# Redesigning a minibinder against FliT

The target is the flagellar protein FliT from Bacillaceae.

Target sequence: MEELLKGIYELTVKMKHCLHVGDFEDFEKLTDERNTLMSKVDEMKIKEKNYVYSSQEQQWLKNTLTIDQHMAPLLEEKLIETRVLLNQLKKQKQVSQQYRPIITQTSGIFLDSKR

Starting minibinder: RARLEYSLDDPDEYKALESIARLARRFKVFQYEFERLVAGDEDDDDVGEAELEAARQAFRIAERYIDDSIDLLDLI

The predicted pose of the binder on its target:
Amino acid sequence: MEELLKGIYELTVKMKHCLHVGDFEDFEKLTDERNTLMSKVDEMKIKEKNYVYSSQEQQWLKNTLTIDQHMAPLLEEKLIETRVLLNQLKKQKQVSQQYRPIITQTSGIFLDSKR
Amino acid sequence: RARLEYSLDDPDEYKALESIARLARRFKVFQYEFERLVAGDEDDDDVGEAELEAARQAFRIAERYIDDSIDLLDLI
Repeated sequence: MEELLKGIYELTVKMKHCLHVGDFEDFEKLTDERNTLMSKVDEMKIKEKNYVYSSQEQQWLKNTLTIDQHMAPLLEEKLIETRVLLNQLKKQKQVSQQYRPIITQTSGIFLDSKR
Repeated sequence: RARLEYSLDDPDEYKALESIARLARRFKVFQYEFERLVAGDEDDDDVGEAELEAARQAFRIAERYIDDSIDLLDLI
């Protein structure tokens, strides 16, 4: 159990670093590895009815939560940046549709005579 | 999920839950906005394709983080 929880902590530290440097592909790879270890912890807890973590095991979990908590603001910043980019794209498309070639917009009326 | 919300005696668990909840609310709003934009974008002229791909990546990593952080809290 302790080695699995230590491994989860170590992967979480690497995941946070990936977010800081913008290495999102490695972030996803490390997330898959961490998920695998969490599944193994769940399997061990199923085998042992009412499993109780030791003090050291609880410490690894708390340290992991602290690092994970620091990742949340980094991801929130990424989502905010993404929202800004999408709003700019939406405005560009709205302006482009408003300034569609005069032929296209006036052609609804004009082309009835030129068909 | 209700079971995660009453772990208020541990300040680290409370902070983690609060951070995940805030991120999940923001993710839900932004995902809705993205889905509306993509539903109206059917052209293949590559206009905004880099922005759309960056958005897909951002939503994928945020969704993975939210789901995995909930699983991490459930281990406790």

Every structure and every change in binding here is a computational prediction, unconfirmed by measurement.

1. We begin with L37D's position in binder helix 1, mutated together with one in helix 2: L37->D + D74->E. L37 rests against FliT's L86, L89 and K90, while D74 just grazes its K45. The variant is predicted to behave as an equivalent of the starting design, which remains our working design. D37 gives up the leucine contacts but forms a salt bridge with K90, so charge pairing may offset the lost packing. E74 finds no lasting partner.

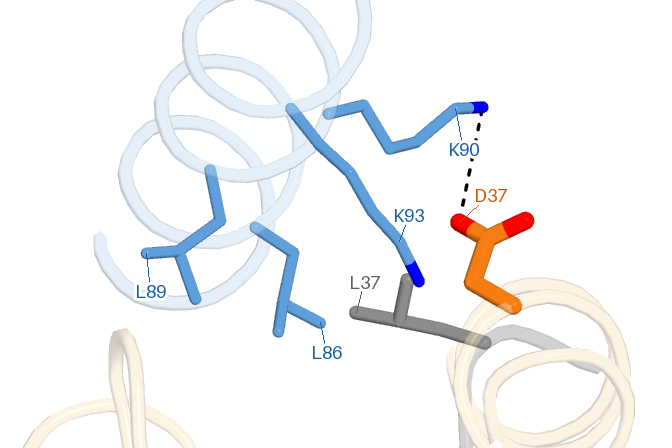
L37->D beside FliT's L86, L89, K90 and K93, with the old side chain gray, the new one orange and target residues blue. Here and below, any dashes link polar atoms that lie close in one sampled model; some don't hold up in repeat predictions, and the text doesn't count them.

2. Next comes S19->H + A55->E + L72->V. In helix 1, S19 brushes FliT's A72; in helix 2, A55 meets its L86 and L72 nestles among its M38, T64, L65 and D68. Once these mutations are in the sequence, affinity is expected to be far lower. No reliable complex emerges. Shrinking a well-packed leucine and putting a charge beside a hydrophobic residue are both plausible causes.

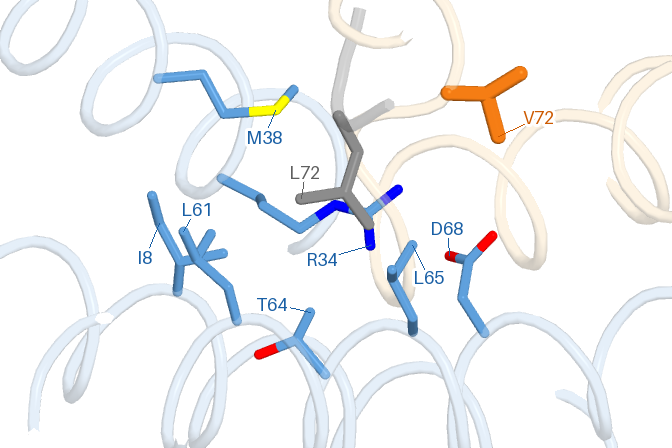
L72->V laid onto the earlier pose, near FliT's M38, T64, L65 and D68.

3. Now take E33->R + F34->Y + F59->P + Y65->E. E33 pairs with FliT's R83, and the phenylalanines cover its L86 and L79. Y65, in helix 2, hydrogen-bonds to the target's D68 and lies against M71, A72 and L75. As for this candidate, it ends up binding far worse in the prediction, with no dependable placement. Each of R33 and E65 would face a like charge, and proline could disrupt helix 2.

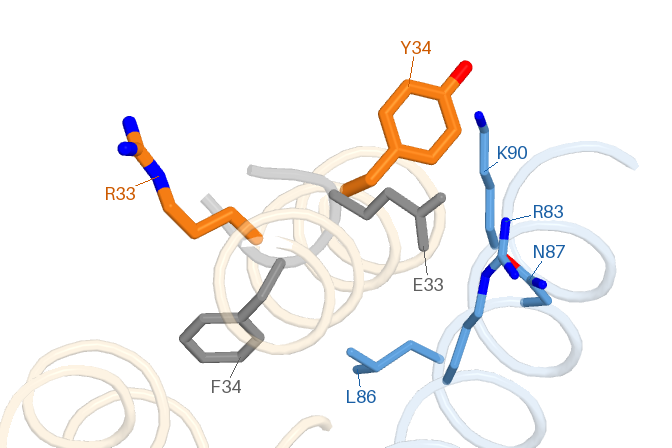
F34->Y + E33->R laid onto the earlier pose, near FliT's R83, L86, N87 and K90.

4. Both mutations in S19->R + G40->A fall in helix 1, where S19 skims FliT's A72 and G40 has no regular partner. Predicted binding improves, and this becomes the working design. R19 only brushes the target's Q69 and A72, and A40 stays unengaged, though binder loop residue V47 now meets FliT's K93. The contacts explain little; alanine may steady the helix better than glycine.

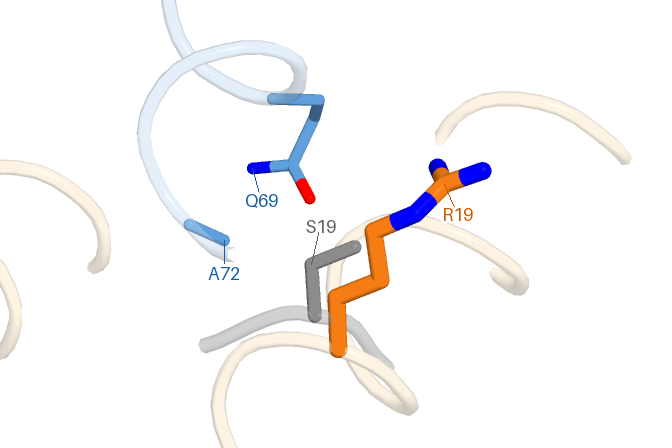
S19->R beside FliT's Q69 and A72.

5. Consider R22->T + E33->A + D43->A. From helix 1, R22 and E33 form salt bridges with FliT's E76 and R83, while D43, in the loop, hydrogen-bonds to its Q97. With these mutations in place, the modelled binder appears to fall far short of the working design. None of the replacements holds a contact, so the combined loss of polar pairings is the likely cost.

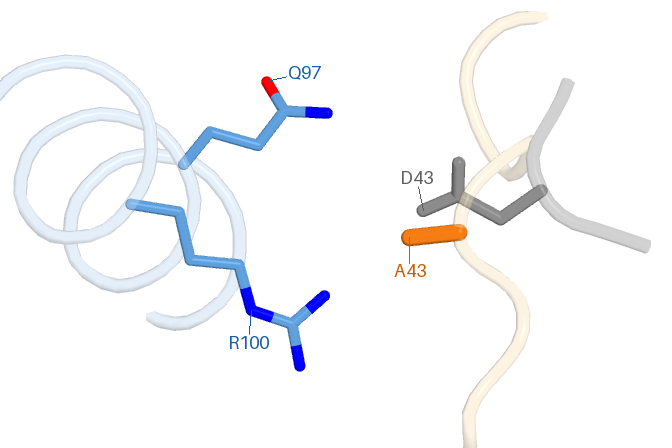
D43->A with FliT's Q97 and R100.

6. R22->N + R60->H replaces an arginine in each helix, the salt-bridge partners of FliT's E76 and E28. Computed binding strength seems lower than for the working design. N22 loses touch with the target, and H60 keeps a hydrogen bond to E28 without the salt bridge. These glutamates probably prefer long, positively charged partners.

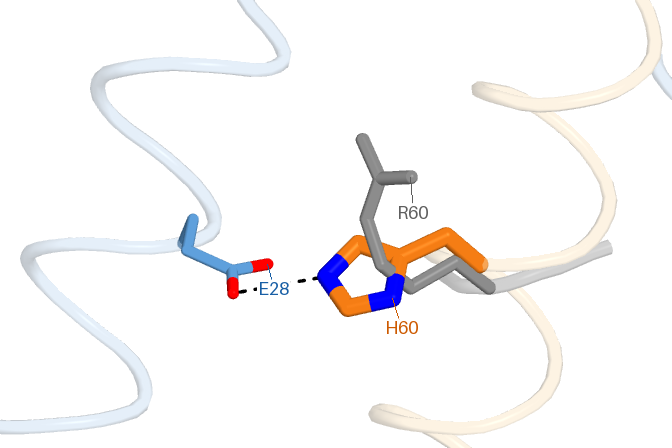
R60->H beside FliT's E28.

7. We stay in helix 1 for L23->M + L37->Q. L23 sits against FliT's L75 and E76, and L37 against its L86 and K90. The variant is predicted to behave as a compromised binder. M23 keeps its neighbors and adds the target's A72, but Q37 merely grazes K90. Glutamine may supply neither leucine's packing nor aspartate's salt bridge, although M23 could share the blame.

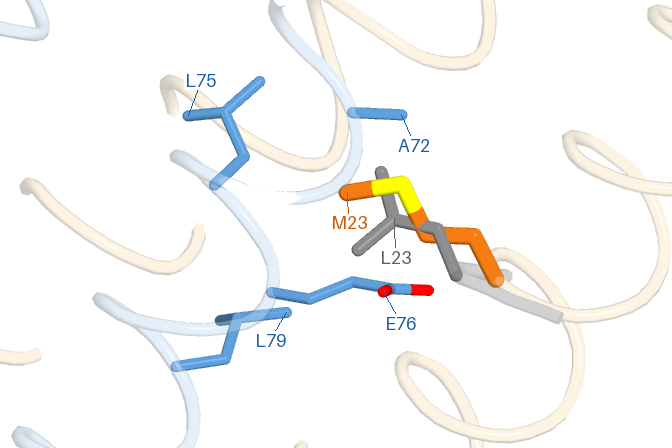
L23->M among FliT's A72, L75, E76 and L79.

8. On to F34->Y + I61->V + R64->Y. F34 covers FliT's L86; in helix 2, I61 contacts its F24, F27, E28 and L75, and R64 lies on T31 while pairing with D32. Once these mutations are made, affinity is expected to be lower. Y34 retains L86, V61 lets go of E28, and Y64 leans on E28 and T31. Losing the salt bridge to D32 is one likely contributor.

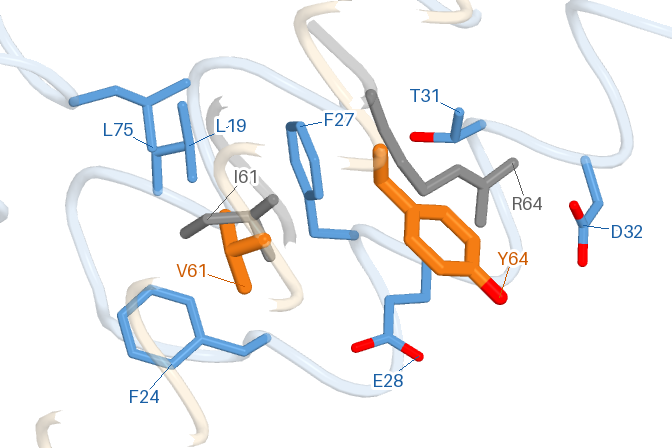
I61->V + R64->Y near FliT's F24, F27, E28, T31, D32 and L75.

9. The next candidate is V47->Y + R64->S + L75->T. V47 touches FliT's K93, and R64 pairs with its D32. L75, at the end of helix 2, fits against the target's M38 and V41, with backbone hydrogen bonds to K45 and Y53. The binder ends up with far worse predicted binding, and its position is uncertain. Small polar side chains may sacrifice both a charge pair and a hydrophobic anchor.

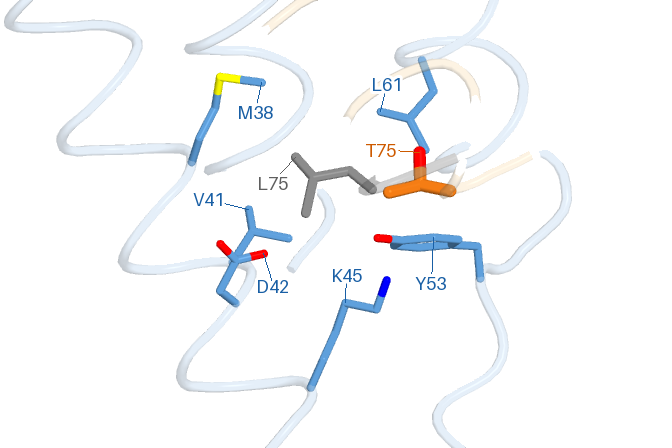
L75->T laid onto the earlier pose, near FliT's M38, V41, K45 and Y53.

10. F59->Y + A62->Y changes helix 2 residues that both lean on FliT's L79. Modelled binding worsens. Y59 shifts to the target's T82, Y62 spans its L75 and L79, and the binder's L23 and V47 lose their contacts with L75 and K93. The added bulk may crowd the place where both binder helices meet FliT.

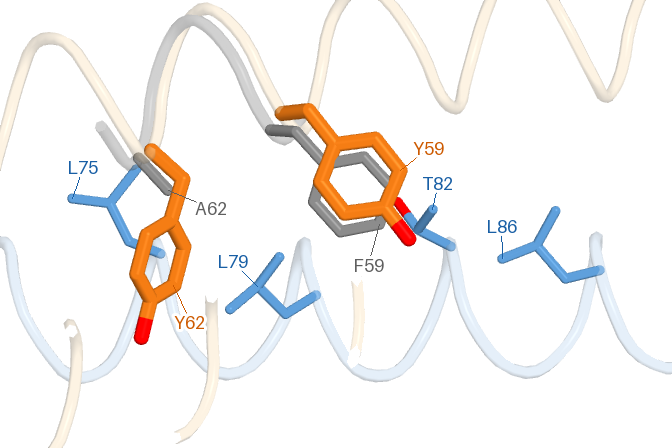
F59->Y + A62->Y near FliT's L75, L79, T82 and L86.

11. Further along helix 2 we have D68->Y + D71->M. The binder's D68 hydrogen-bonds to FliT's N35 and touches its M38, while D71 skims both. With this pair in place, the binder appears in the prediction to underperform the working design. Y68 lies against T31 and N35, and M71 against M38. The new packing apparently fails to repay replacing polar groups beside a partly polar surface.

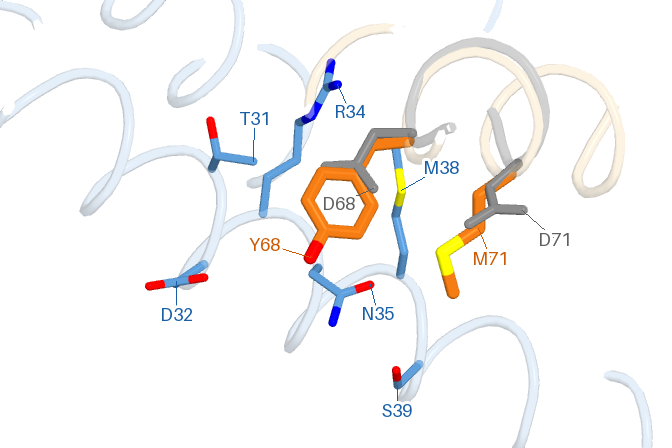
D68->Y + D71->M near FliT's T31, N35 and M38.

12. Now try F30->I + Q57->W + R64->N + L72->Y. F30, in helix 1, covers FliT's L79, I80 and R83. In helix 2, Q57 meets its F24, R64 pairs with D32, and L72 occupies the site by M38 and L65. Predicted binding strength seems far below that of the working design. I30 drops I80, W57 adds E25, and N64 trades the salt bridge for a hydrogen bond to E28. Y72 reaches I8 and L61, hydrogen-bonding to the latter's backbone. The lost charge pair or a buried hydroxyl might outweigh these gains.

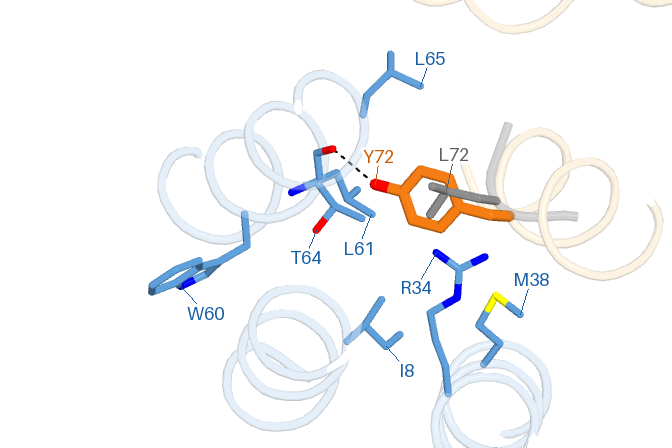
L72->Y among FliT's I8, M38, L61, T64 and L65.

13. In F30->W + V47->D + R64->H + S69->R, we alter the partners of FliT's L79 and R83 (F30), K93 (V47) and D32 (R64). S69, in helix 2, hydrogen-bonds to the target's D68. The variant is predicted to behave as a severely compromised binder, with no trustworthy pose. Tryptophan and arginine may be too large here, and histidine is a poor substitute for arginine's charge.

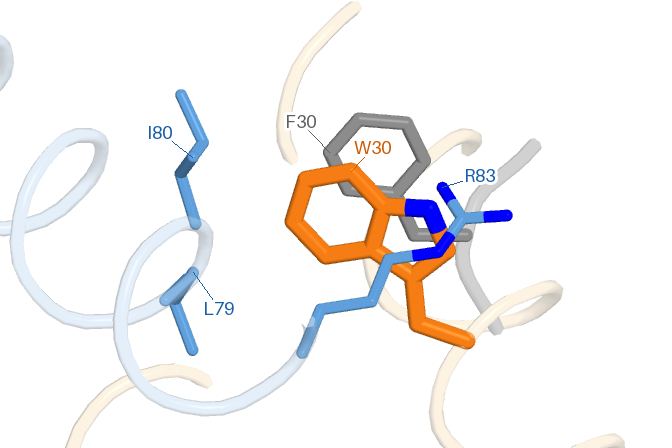
F30->W laid onto the earlier pose, near FliT's L79, I80 and R83.

14. Next is R19->T + I20->S + A58->H + R60->N. R19 and I20 lightly touch FliT around Q69; in helix 2, A58 sits against its K78 and T82, and R60 pairs with E28. Once these mutations are in, affinity is expected to be much lower. T19 grazes A72 and S20 disengages. H58 meets F24 and hydrogen-bonds to T82, while N60 keeps just a hydrogen bond to E28. A lost salt bridge is again a suspect, and R19 may matter more than its contacts suggest.

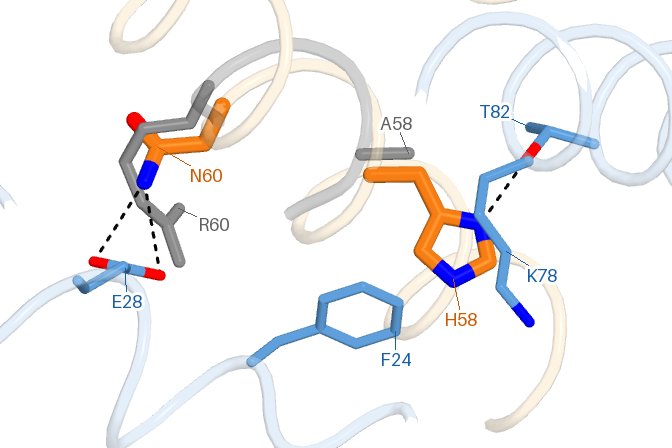
A58->H + R60->N near FliT's F24, E28, K78 and T82.

15. R60->M + R64->K + D71->E lies wholly in helix 2. The arginines pair with FliT's E28 and D32, and D71 brushes its N35 and M38. This candidate ends up binding far worse in the model. M60 hardly reaches E28, although K64 bridges both acids. E71 hydrogen-bonds to N35 but approaches the target's D42. Less positive charge and a new repulsion probably suit this acidic face poorly.

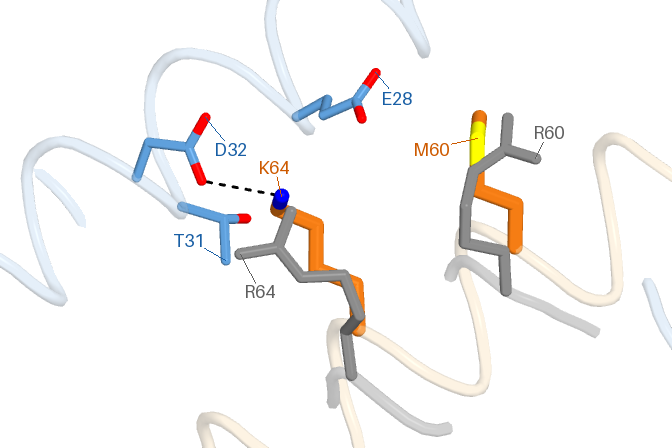
R64->K + R60->M beside FliT's E28, T31 and D32.

16. We turn to F30->V + Y65->F + L72->F. F30 covers FliT's L79, I80 and R83; Y65 hydrogen-bonds to its D68 and lies along M71, A72 and L75; L72 sits by M38, T64, L65 and D68. Predicted binding improves, giving us a new working design. V30 retains only R83, F65 keeps the packing without the hydrogen bonds, and F72 exchanges D68 for L61. The binder's R19 also gains a hydrogen bond to the backbone of FliT's Q69. Nonpolar rings may fill these sites well, but no single mutation can take the credit.

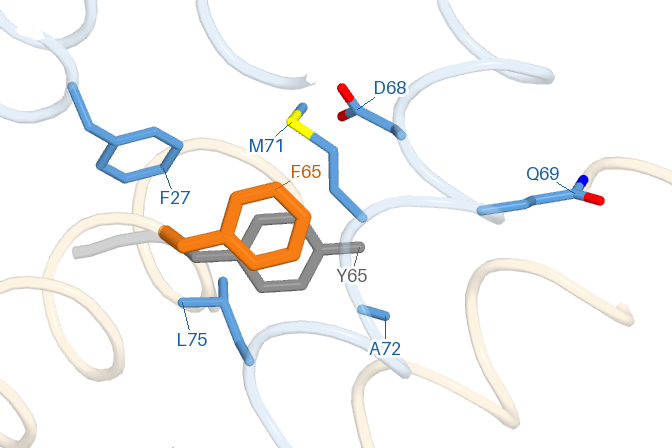
Y65->F near FliT's F27, D68, M71, A72 and L75.

17. Take I61->A + I76->L. I61 reaches from helix 2 to FliT's F24, F27, E28 and L75, while I76, at the binder's tail, rests on its L61 and L65. With both in place, the binder appears to fall far behind the working design in predicted binding. No convincing complex forms. Alanine may leave a gap that nothing nearby fills.

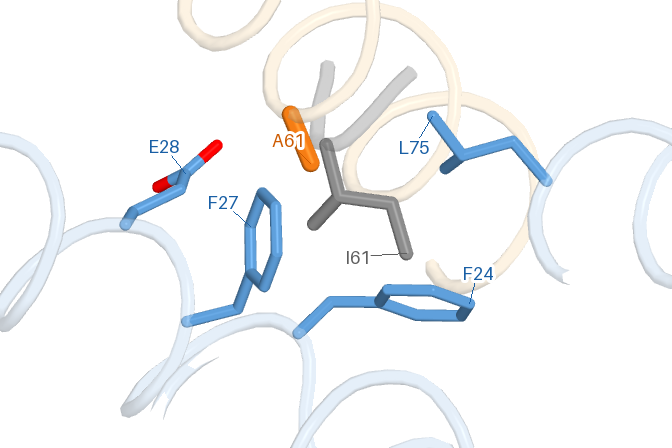
I61->A laid onto the earlier pose, near FliT's F24, F27, E28 and L75.

18. A58->V + I61->A + A62->S + I76->L repeats that pair and also changes the helix 2 alanines touching FliT's K78 and L79. Computed binding strength seems higher than for the working design, so we carry all four mutations forward. V58 spreads over the target's F24, K78 and L79, and A61 keeps F24 and F27. S62 skims L75 and L79, while L76 retains L61 and L65. Compared with the previous candidate, V58 and S62 together make the difference, perhaps because valine fills room that I61 vacates.

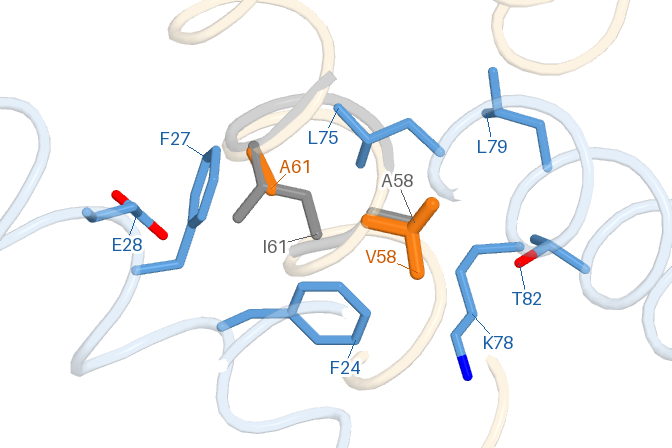
I61->A + A58->V near FliT's F24, F27, L75, K78 and L79.

19. Now we have S7->V + E51->T + D68->S. S7, in a loop, and E51, in helix 2, have no lasting target contact, while the binder's D68 touches FliT's T31. The variant is predicted to behave as an equivalent of the working design, which we keep. V7 remains unengaged, T51 meets the target's L85, and S68 hydrogen-bonds to its R34 and N35. The binder's R64 gains a salt bridge to E28 but leaves T31, so gains and losses may cancel.

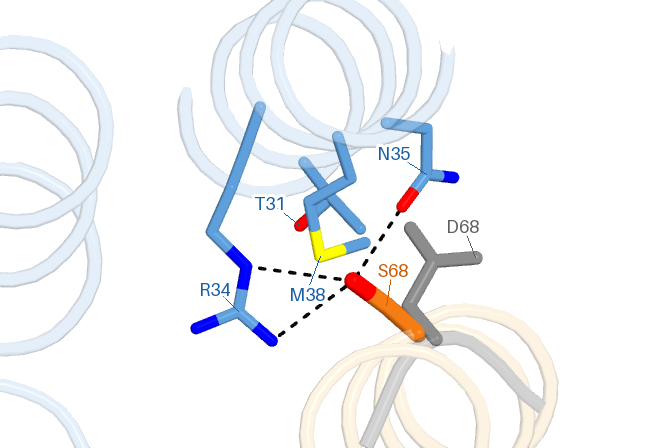
D68->S near FliT's T31, R34, N35 and M38.

The best design overall is candidate 18, which carries S19->R + F30->V + G40->A + A58->V + I61->A + A62->S + Y65->F + L72->F + I76->L. It is predicted to bind far better than the starting design, with a confidently modelled interface.

Final sequence: RARLEYSLDDPDEYKALERIARLARRFKVVQYEFERLVAADEDDDDVGEAELEAARQVFRASERFIDDSIDFLDLL

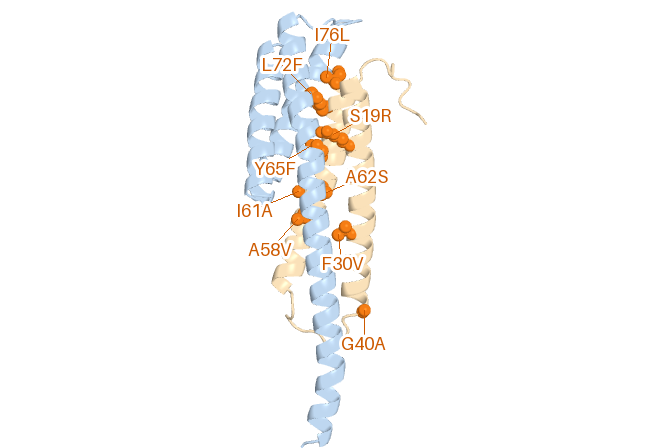
The final complex, with FliT pale blue, the binder pale orange and side chains that differ from the start as orange spheres.

So what does FliT want? The predictions favor hydrophobic side chains along both binder helices. L23, F27, V30, F34, L37 and F59 cover the target helix running from A72 to K90, while F65 lies against its M71 and L75. F72, L75 and L76 fill the region around FliT's M38, V41, L61 and L65. By its F24 and F27, the binder's positions 58, 61 and 62 are best chosen together, since alanine at 61 fares well only alongside V58 and S62.

Around that core, the predictions favor complementary charges: arginines at 22 and 26 for FliT's E76, arginines at 60 and 64 for its E28 and D32, and E33 and D41 for its R83 and K93. Position 37 seems to tolerate an aspartate that pairs with K90, and position 68 a small polar residue.

They disfavor combinations that remove the arginine salt bridges, bring like charges together, put proline in helix 2, crowd FliT's L79 with tyrosines, or shrink a hydrophobic anchor without compensation nearby. Because the mutations always come in groups, these preferences remain inferences for any single position.